# Side-chain requirements of a minibinder against an I36 peptidase inhibitor

The target, a *Micrococcus* protein of peptidase inhibitor family I36, has the sequence: MSLSKRIFAGAVTLSLLGGGVAAAQAASPTLCPSNRVCLFDHQDYVGLLGYRQGGGGLVNISSGANDKMSSWSNKTGSHGAWYANQNGGGGCYTMHPNTNNRYVGILFNDQASSWRTDRSC

The starting design is a 63-residue minibinder: VKYDFKNITIKQIKEILSSPELIEEFMKQMKESGQSGFESPNPEYQRDQVIQQLKNALKKKEQ

The site runs mainly from Gly91 to Phe108 of the target, together with its Tyr45 and Trp72. The binder's central loop, Gln35 to Ser40, lies along the target's Asn100–Tyr103 strand, while its helix 3 meets Tyr93, Thr94, His96 and Phe108. Nothing here is measured: structures and effects on binding alike are model predictions. Each mutant is compared with its parent, the best design up to that point.

## The N-terminal loop and helix 3

Consider I8L, which tends to worsen predicted binding. The binder's Ile8 only grazes the target's Leu107, and leucine finds no lasting contact. Nearby, the binder's Gln35 loses its hold on the target's Ile106, and its Phe38 loses a backbone hydrogen bond to Asn101, so the cost may be indirect.

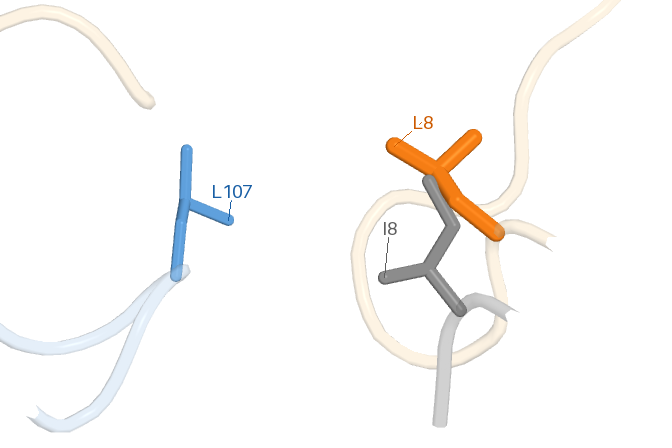
I8L beside the target's Leu107, with the old side chain in gray, the new one in orange and target residues in blue. The close-ups each come from a single predicted structure, whose polar contacts are dashed; the text goes by what most predictions agree on, which may be fewer bonds.

The D48E mutant looks like a better binder than the parent in the model. In helix 3, Asp48 scarcely reaches the target's His96, whereas glutamate hydrogen-bonds to it, probably thanks to its extra methylene. The binder's Gln49 also gains a bond to the target's Thr94 backbone. D48E is carried forward.

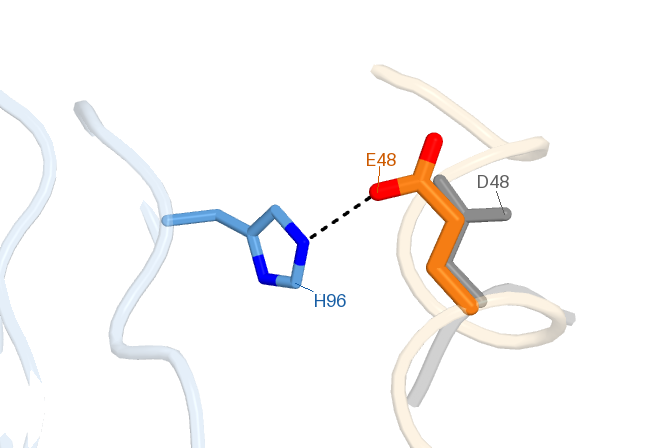
D48E with the target's His96.

## The central loop

Per the model, binding after I8W, F38I and Q52A moves sharply downward. Trp8 now rests against the target's Leu107, and Ile38 trades the target's His96 for Asn101. Ala52 cannot make the hydrogen bonds that Gln52 in helix 3 forms with the target's Thr94. That loss is a plausible cause, although the mutations are not separated.

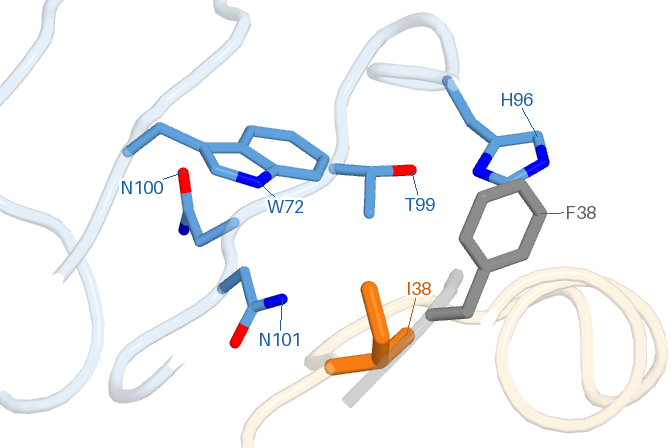
F38I among the target's Trp72, His96, Thr99 and Asn101.

Consider G37D, which is predicted to weaken binding greatly. Gly37 pairs its backbone with those of the target's Arg102 and Tyr103. Aspartate gains a salt bridge to Arg102 but forfeits the Tyr103 bond, and the binder's Glu39 loses its bond to the target's Tyr45. Close backbone pairing seems to matter more than the added charge pair.

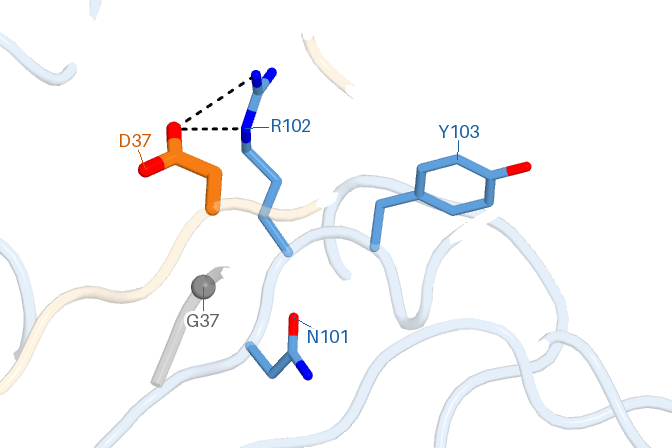
G37D against the target's Asn101, Arg102 and Tyr103.

The S40Y mutant looks far worse than the parent in the prediction. The small Ser40 sits against the target's Thr99 and hydrogen-bonds to it. With tyrosine the model cannot place the binder reliably, perhaps because the ring has too little room.

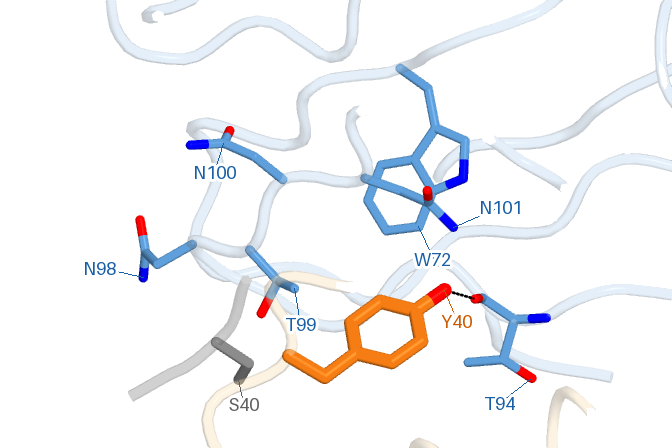
S40Y near the target's Asn98, Thr99 and Asn100.

Predicted binding after Q12E and Q35D moves downward. Position 12, in helix 1, stays clear of the target. Asp35 keeps glutamine's contacts with the target's Ile106 and adds Gly105, while the binder's Gln49 loses its bond to Thr94. These modest changes do not clearly explain the decline.

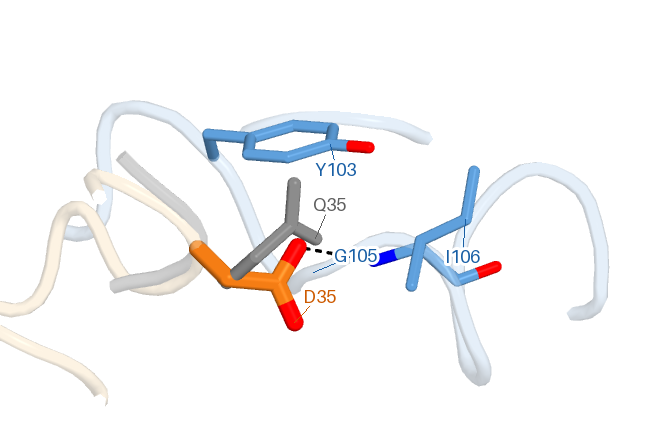
Q35D with the target's Tyr103, Gly105 and Ile106.

Consider Q35D with S36F, a pair that greatly worsens predicted binding. In the parent, Gln35 bonds to the target's Ile106 backbone and Ser36 brushes its Tyr103. The mutant has no dependable bound arrangement, so neither new side chain can be singled out.

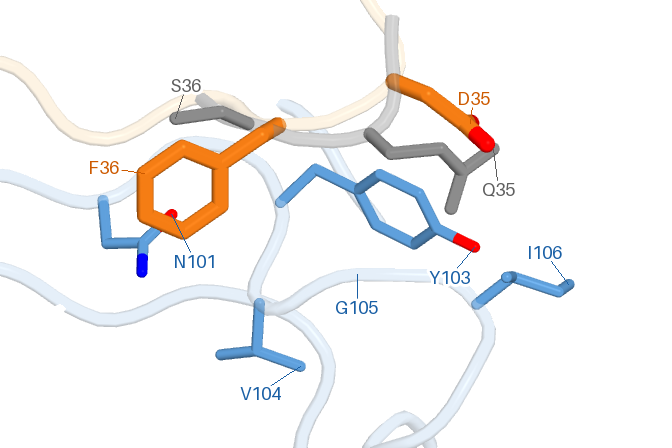
Q35D and S36F along the target's Tyr103 to Ile106.

## Helix 3 and the adjoining loop

The A57L mutant is modelled as a much poorer binder than the parent. Ala57, in helix 3, lightly touches the target's Phe108. Leucine might seem a good partner for that ring, but the binder no longer docks convincingly, suggesting that only a small side chain fits.

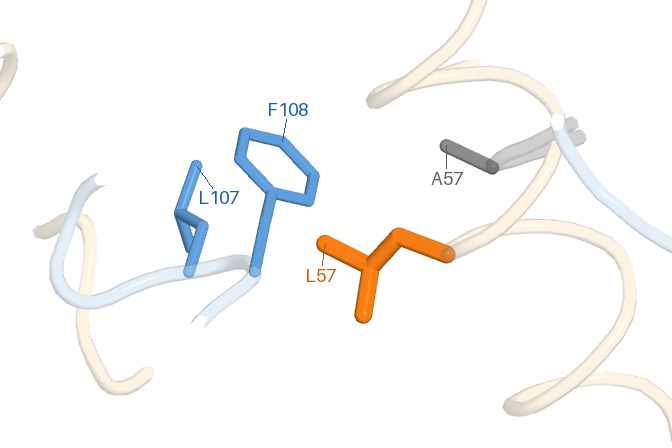
A57L beside the target's Leu107 and Phe108.

Per the model, binding after F38R, E39A and E48V falls steeply. Arginine puts a charge where Phe38 lies against the target's Trp72, while alanine and valine remove the carboxylates that bond to the target's Tyr45 and His96. No credible complex emerges, and any of these changes could be responsible.

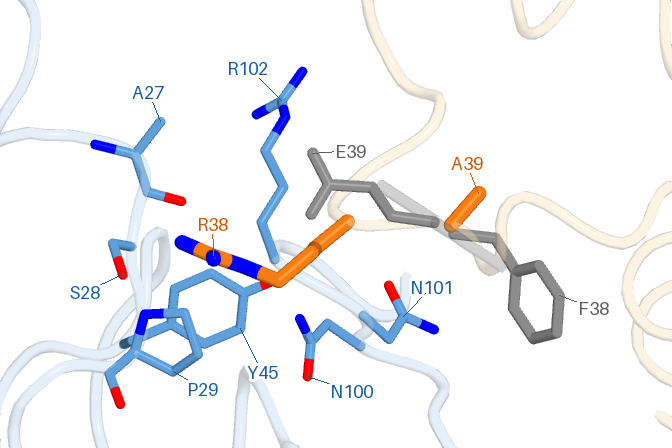
F38R and E39A, laid onto the earlier design's pose, near the target's Tyr45, Asn100 and Arg102.

## Helices 1 and 2 and the central loop

Consider Q12E, F26Y and Q35D, which together improve predicted binding. Asp35 again adds the target's Gly105 to its Ile106 contacts. The binder's Phe38 gains packing against Asn101, while its Ser40 leaves Thr99. Since Q12E and Q35D fare worse on the same parent, F26Y makes the difference here. Neither phenylalanine nor tyrosine at this helix 2 position steadily touches the target, so it may act through the binder's own fold. All three mutations are kept.

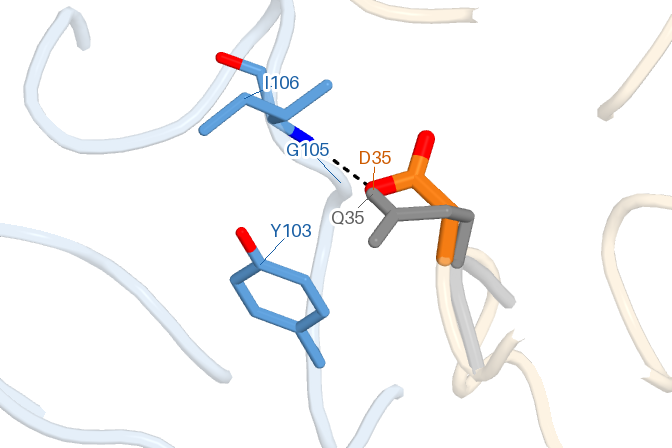
Q35D near the target's Tyr103, Gly105 and Ile106.

The mutant combining F38N, E39K and Y45M looks far worse than the parent in the model. It removes the binder's rings that cover the target's Trp72, His96 and Thr99, and puts a positive charge near the target's Arg102. Lost nonpolar surface and repulsion are both possible reasons why its placement becomes uncertain.

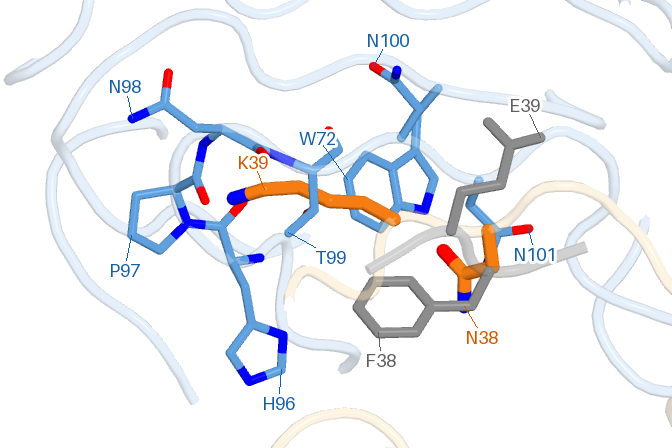
F38N and E39K, laid onto the earlier design's pose, near the target's Trp72, His96 and Asn100.

Per the model, binding after F38L moves upward. Leucine retains phenylalanine's packing against the target's Trp72, Thr99 and Asn101, giving up His96 and a backbone bond to Asn101. The binder's Gln49 switches its hydrogen bond from Thr94 to Asn101, and its Gln53 regains one to the Val104 backbone. A compact hydrophobic residue apparently suffices and may let helix 3 settle differently. The mutant becomes the parent.

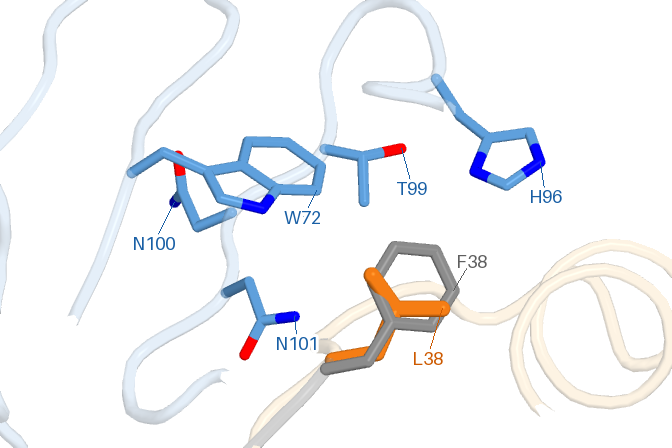
F38L among the target's Trp72, His96, Thr99 and Asn101.

Consider G37P, which is expected to weaken binding severely. Proline leans on the target's Arg102 and Tyr103 but, like aspartate, loses glycine's backbone bond to Tyr103. The binder's Asp35 also loses its bond to Ile106. Proline is rigid and lacks an amide hydrogen, both likely handicaps in pairing with a strand.

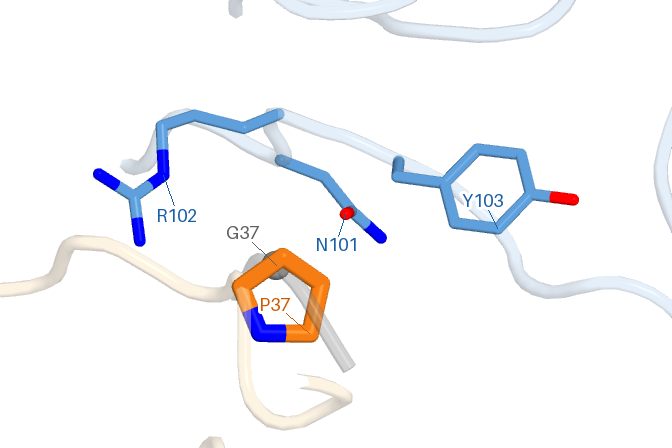
G37P against the target's Asn101, Arg102 and Tyr103.

The K11E mutant is predicted to bind neither better nor worse than the parent. Neither residue at this helix 1 position holds a contact with the target, which probably explains why charge reversal matters so little. Lys11 stays.

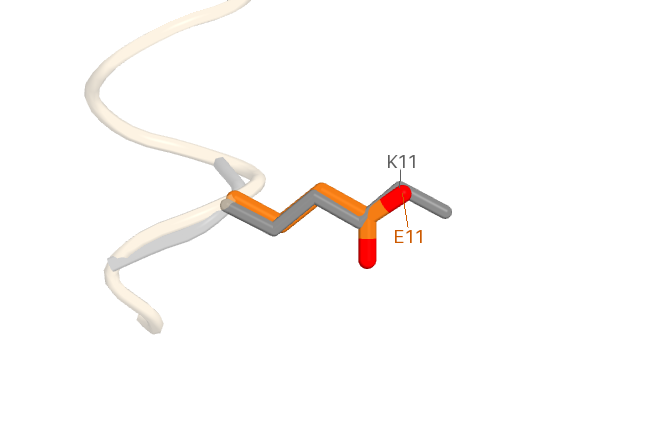
K11E, with no target residue close enough to be drawn.

## The loops and the Tyr93 face

Modelled binding after F5L and S36F moves upward. Position 5, in the N-terminal loop, skims the target's Ile106 and Leu107 before and after, as position 36 does Arg102 and Tyr103. The binder's Gln49 returns from Asn101 to the Thr94 backbone, but the contacts offer no clear explanation. Phe36 beside Asp35, part of an earlier unfavorable mutant, is evidently tolerated in this background. Both mutations are carried forward.

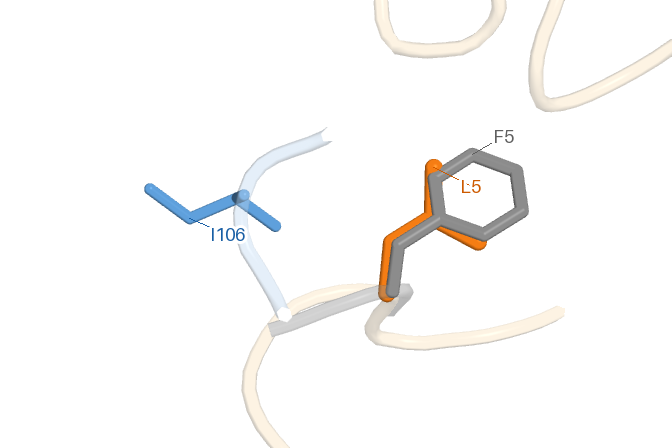
F5L beside the target's Ile106.

Consider E39D, which tends to leave predicted binding alone. The shorter acid keeps the backbone bond to the target's Asn100 but loses the hydrogen bond to the target's Tyr45 and packing against Asn100 and Arg102. Those side-chain contacts appear dispensable, or are offset as the binder's Ser40 returns to Thr99. Glu39 is retained.

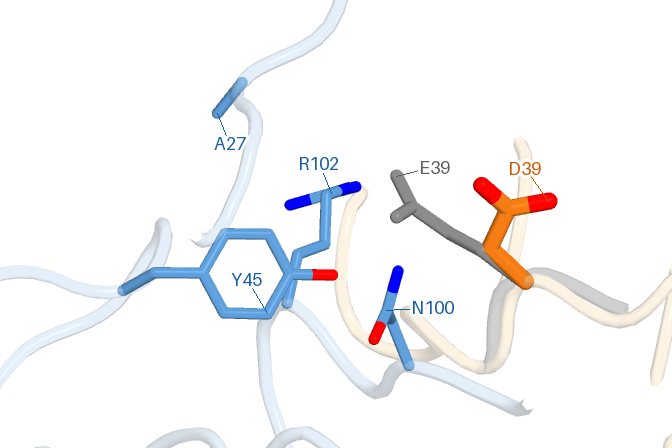
E39D with the target's Tyr45, Asn100 and Arg102.

The mutant with D35Q and L38F looks about equal to the parent in the model. Both positions revert to their starting residues: Gln35 keeps the target's Ile106 but drops Gly105, and Phe38 recovers His96. The binder's Gln53 loses its bond to Val104. Leucine's earlier advantage may depend on context, or the reversions may cancel. The parent is unchanged.

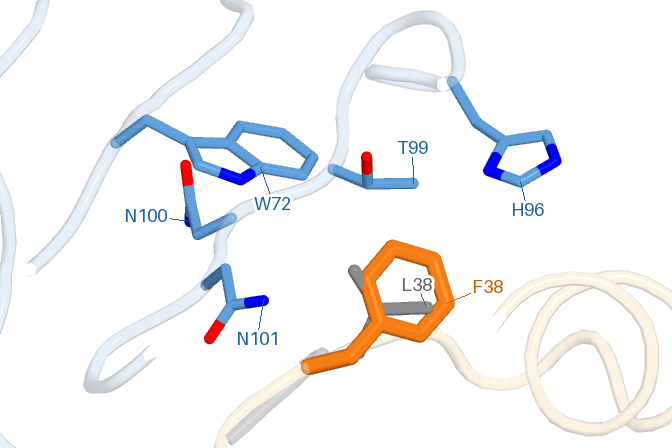
L38F among the target's Trp72, His96, Thr99 and Asn101.

Per the model, binding after F36K, L38A and N56D drops steeply. Lysine brings positive charge near the target's Arg102, and alanine removes most of the side chain covering Trp72. Aspartate lacks the amide with which Asn56, lying against the target's Gly91 and Tyr93, probably donates its bond to the Cys92 backbone. No trustworthy complex is predicted, and the causes cannot be separated.

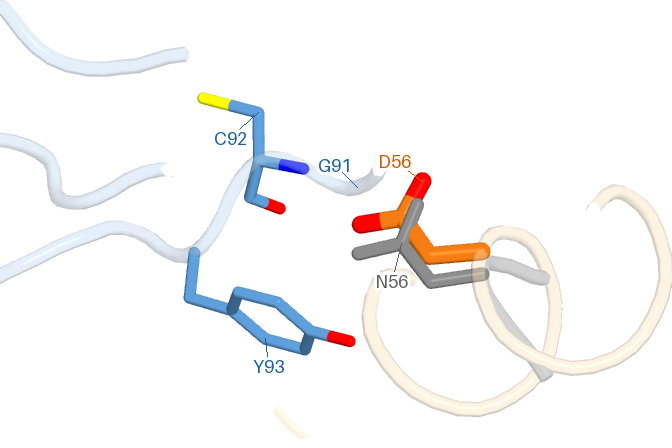
N56D, laid onto the earlier design's pose, by the target's Gly91, Cys92 and Tyr93.

## What the target asks of a binder

The best design carries F5L, Q12E, F26Y, Q35D, S36F, F38L and D48E. It is predicted to bind far better than the starting design, through a confidently modelled interface.

Its sequence is: VKYDLKNITIKEIKEILSSPELIEEYMKQMKESGDFGLESPNPEYQREQVIQQLKNALKKKEQ

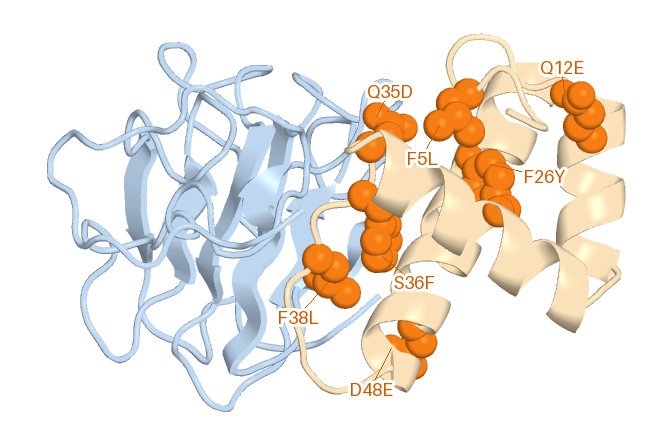
The whole final complex, with the target in pale blue, the binder in pale orange and side chains that differ from the start as orange spheres.

In the binder's central loop, the predictions favor glycine at 37 for backbone pairing with the target's Arg102 and Tyr103, and leucine or phenylalanine at 38 against Trp72 and Thr99. Either acid serves at 39, and aspartate or glutamine at 35 can bond to the Ile106 backbone.

In helix 3, they favor glutamate at 48, long enough to reach the target's His96. The binder's Tyr45 covers His96 and Pro97, while the amides of its Gln49, Gln52, Gln53 and Asn56 bond to the target's backbone at Thr94, Val104 and Cys92. These residues are best preserved, although none is tested alone. Positions with little target contact, such as 8 and 26, can also matter.

The predictions argue against replacing Gly37 and against bulky side chains at 40 or 57. With less certainty, because they appear only in combination, they also disfavor polar or tiny residues at 38 and the loss of hydrogen-bond donors at 52 and 56.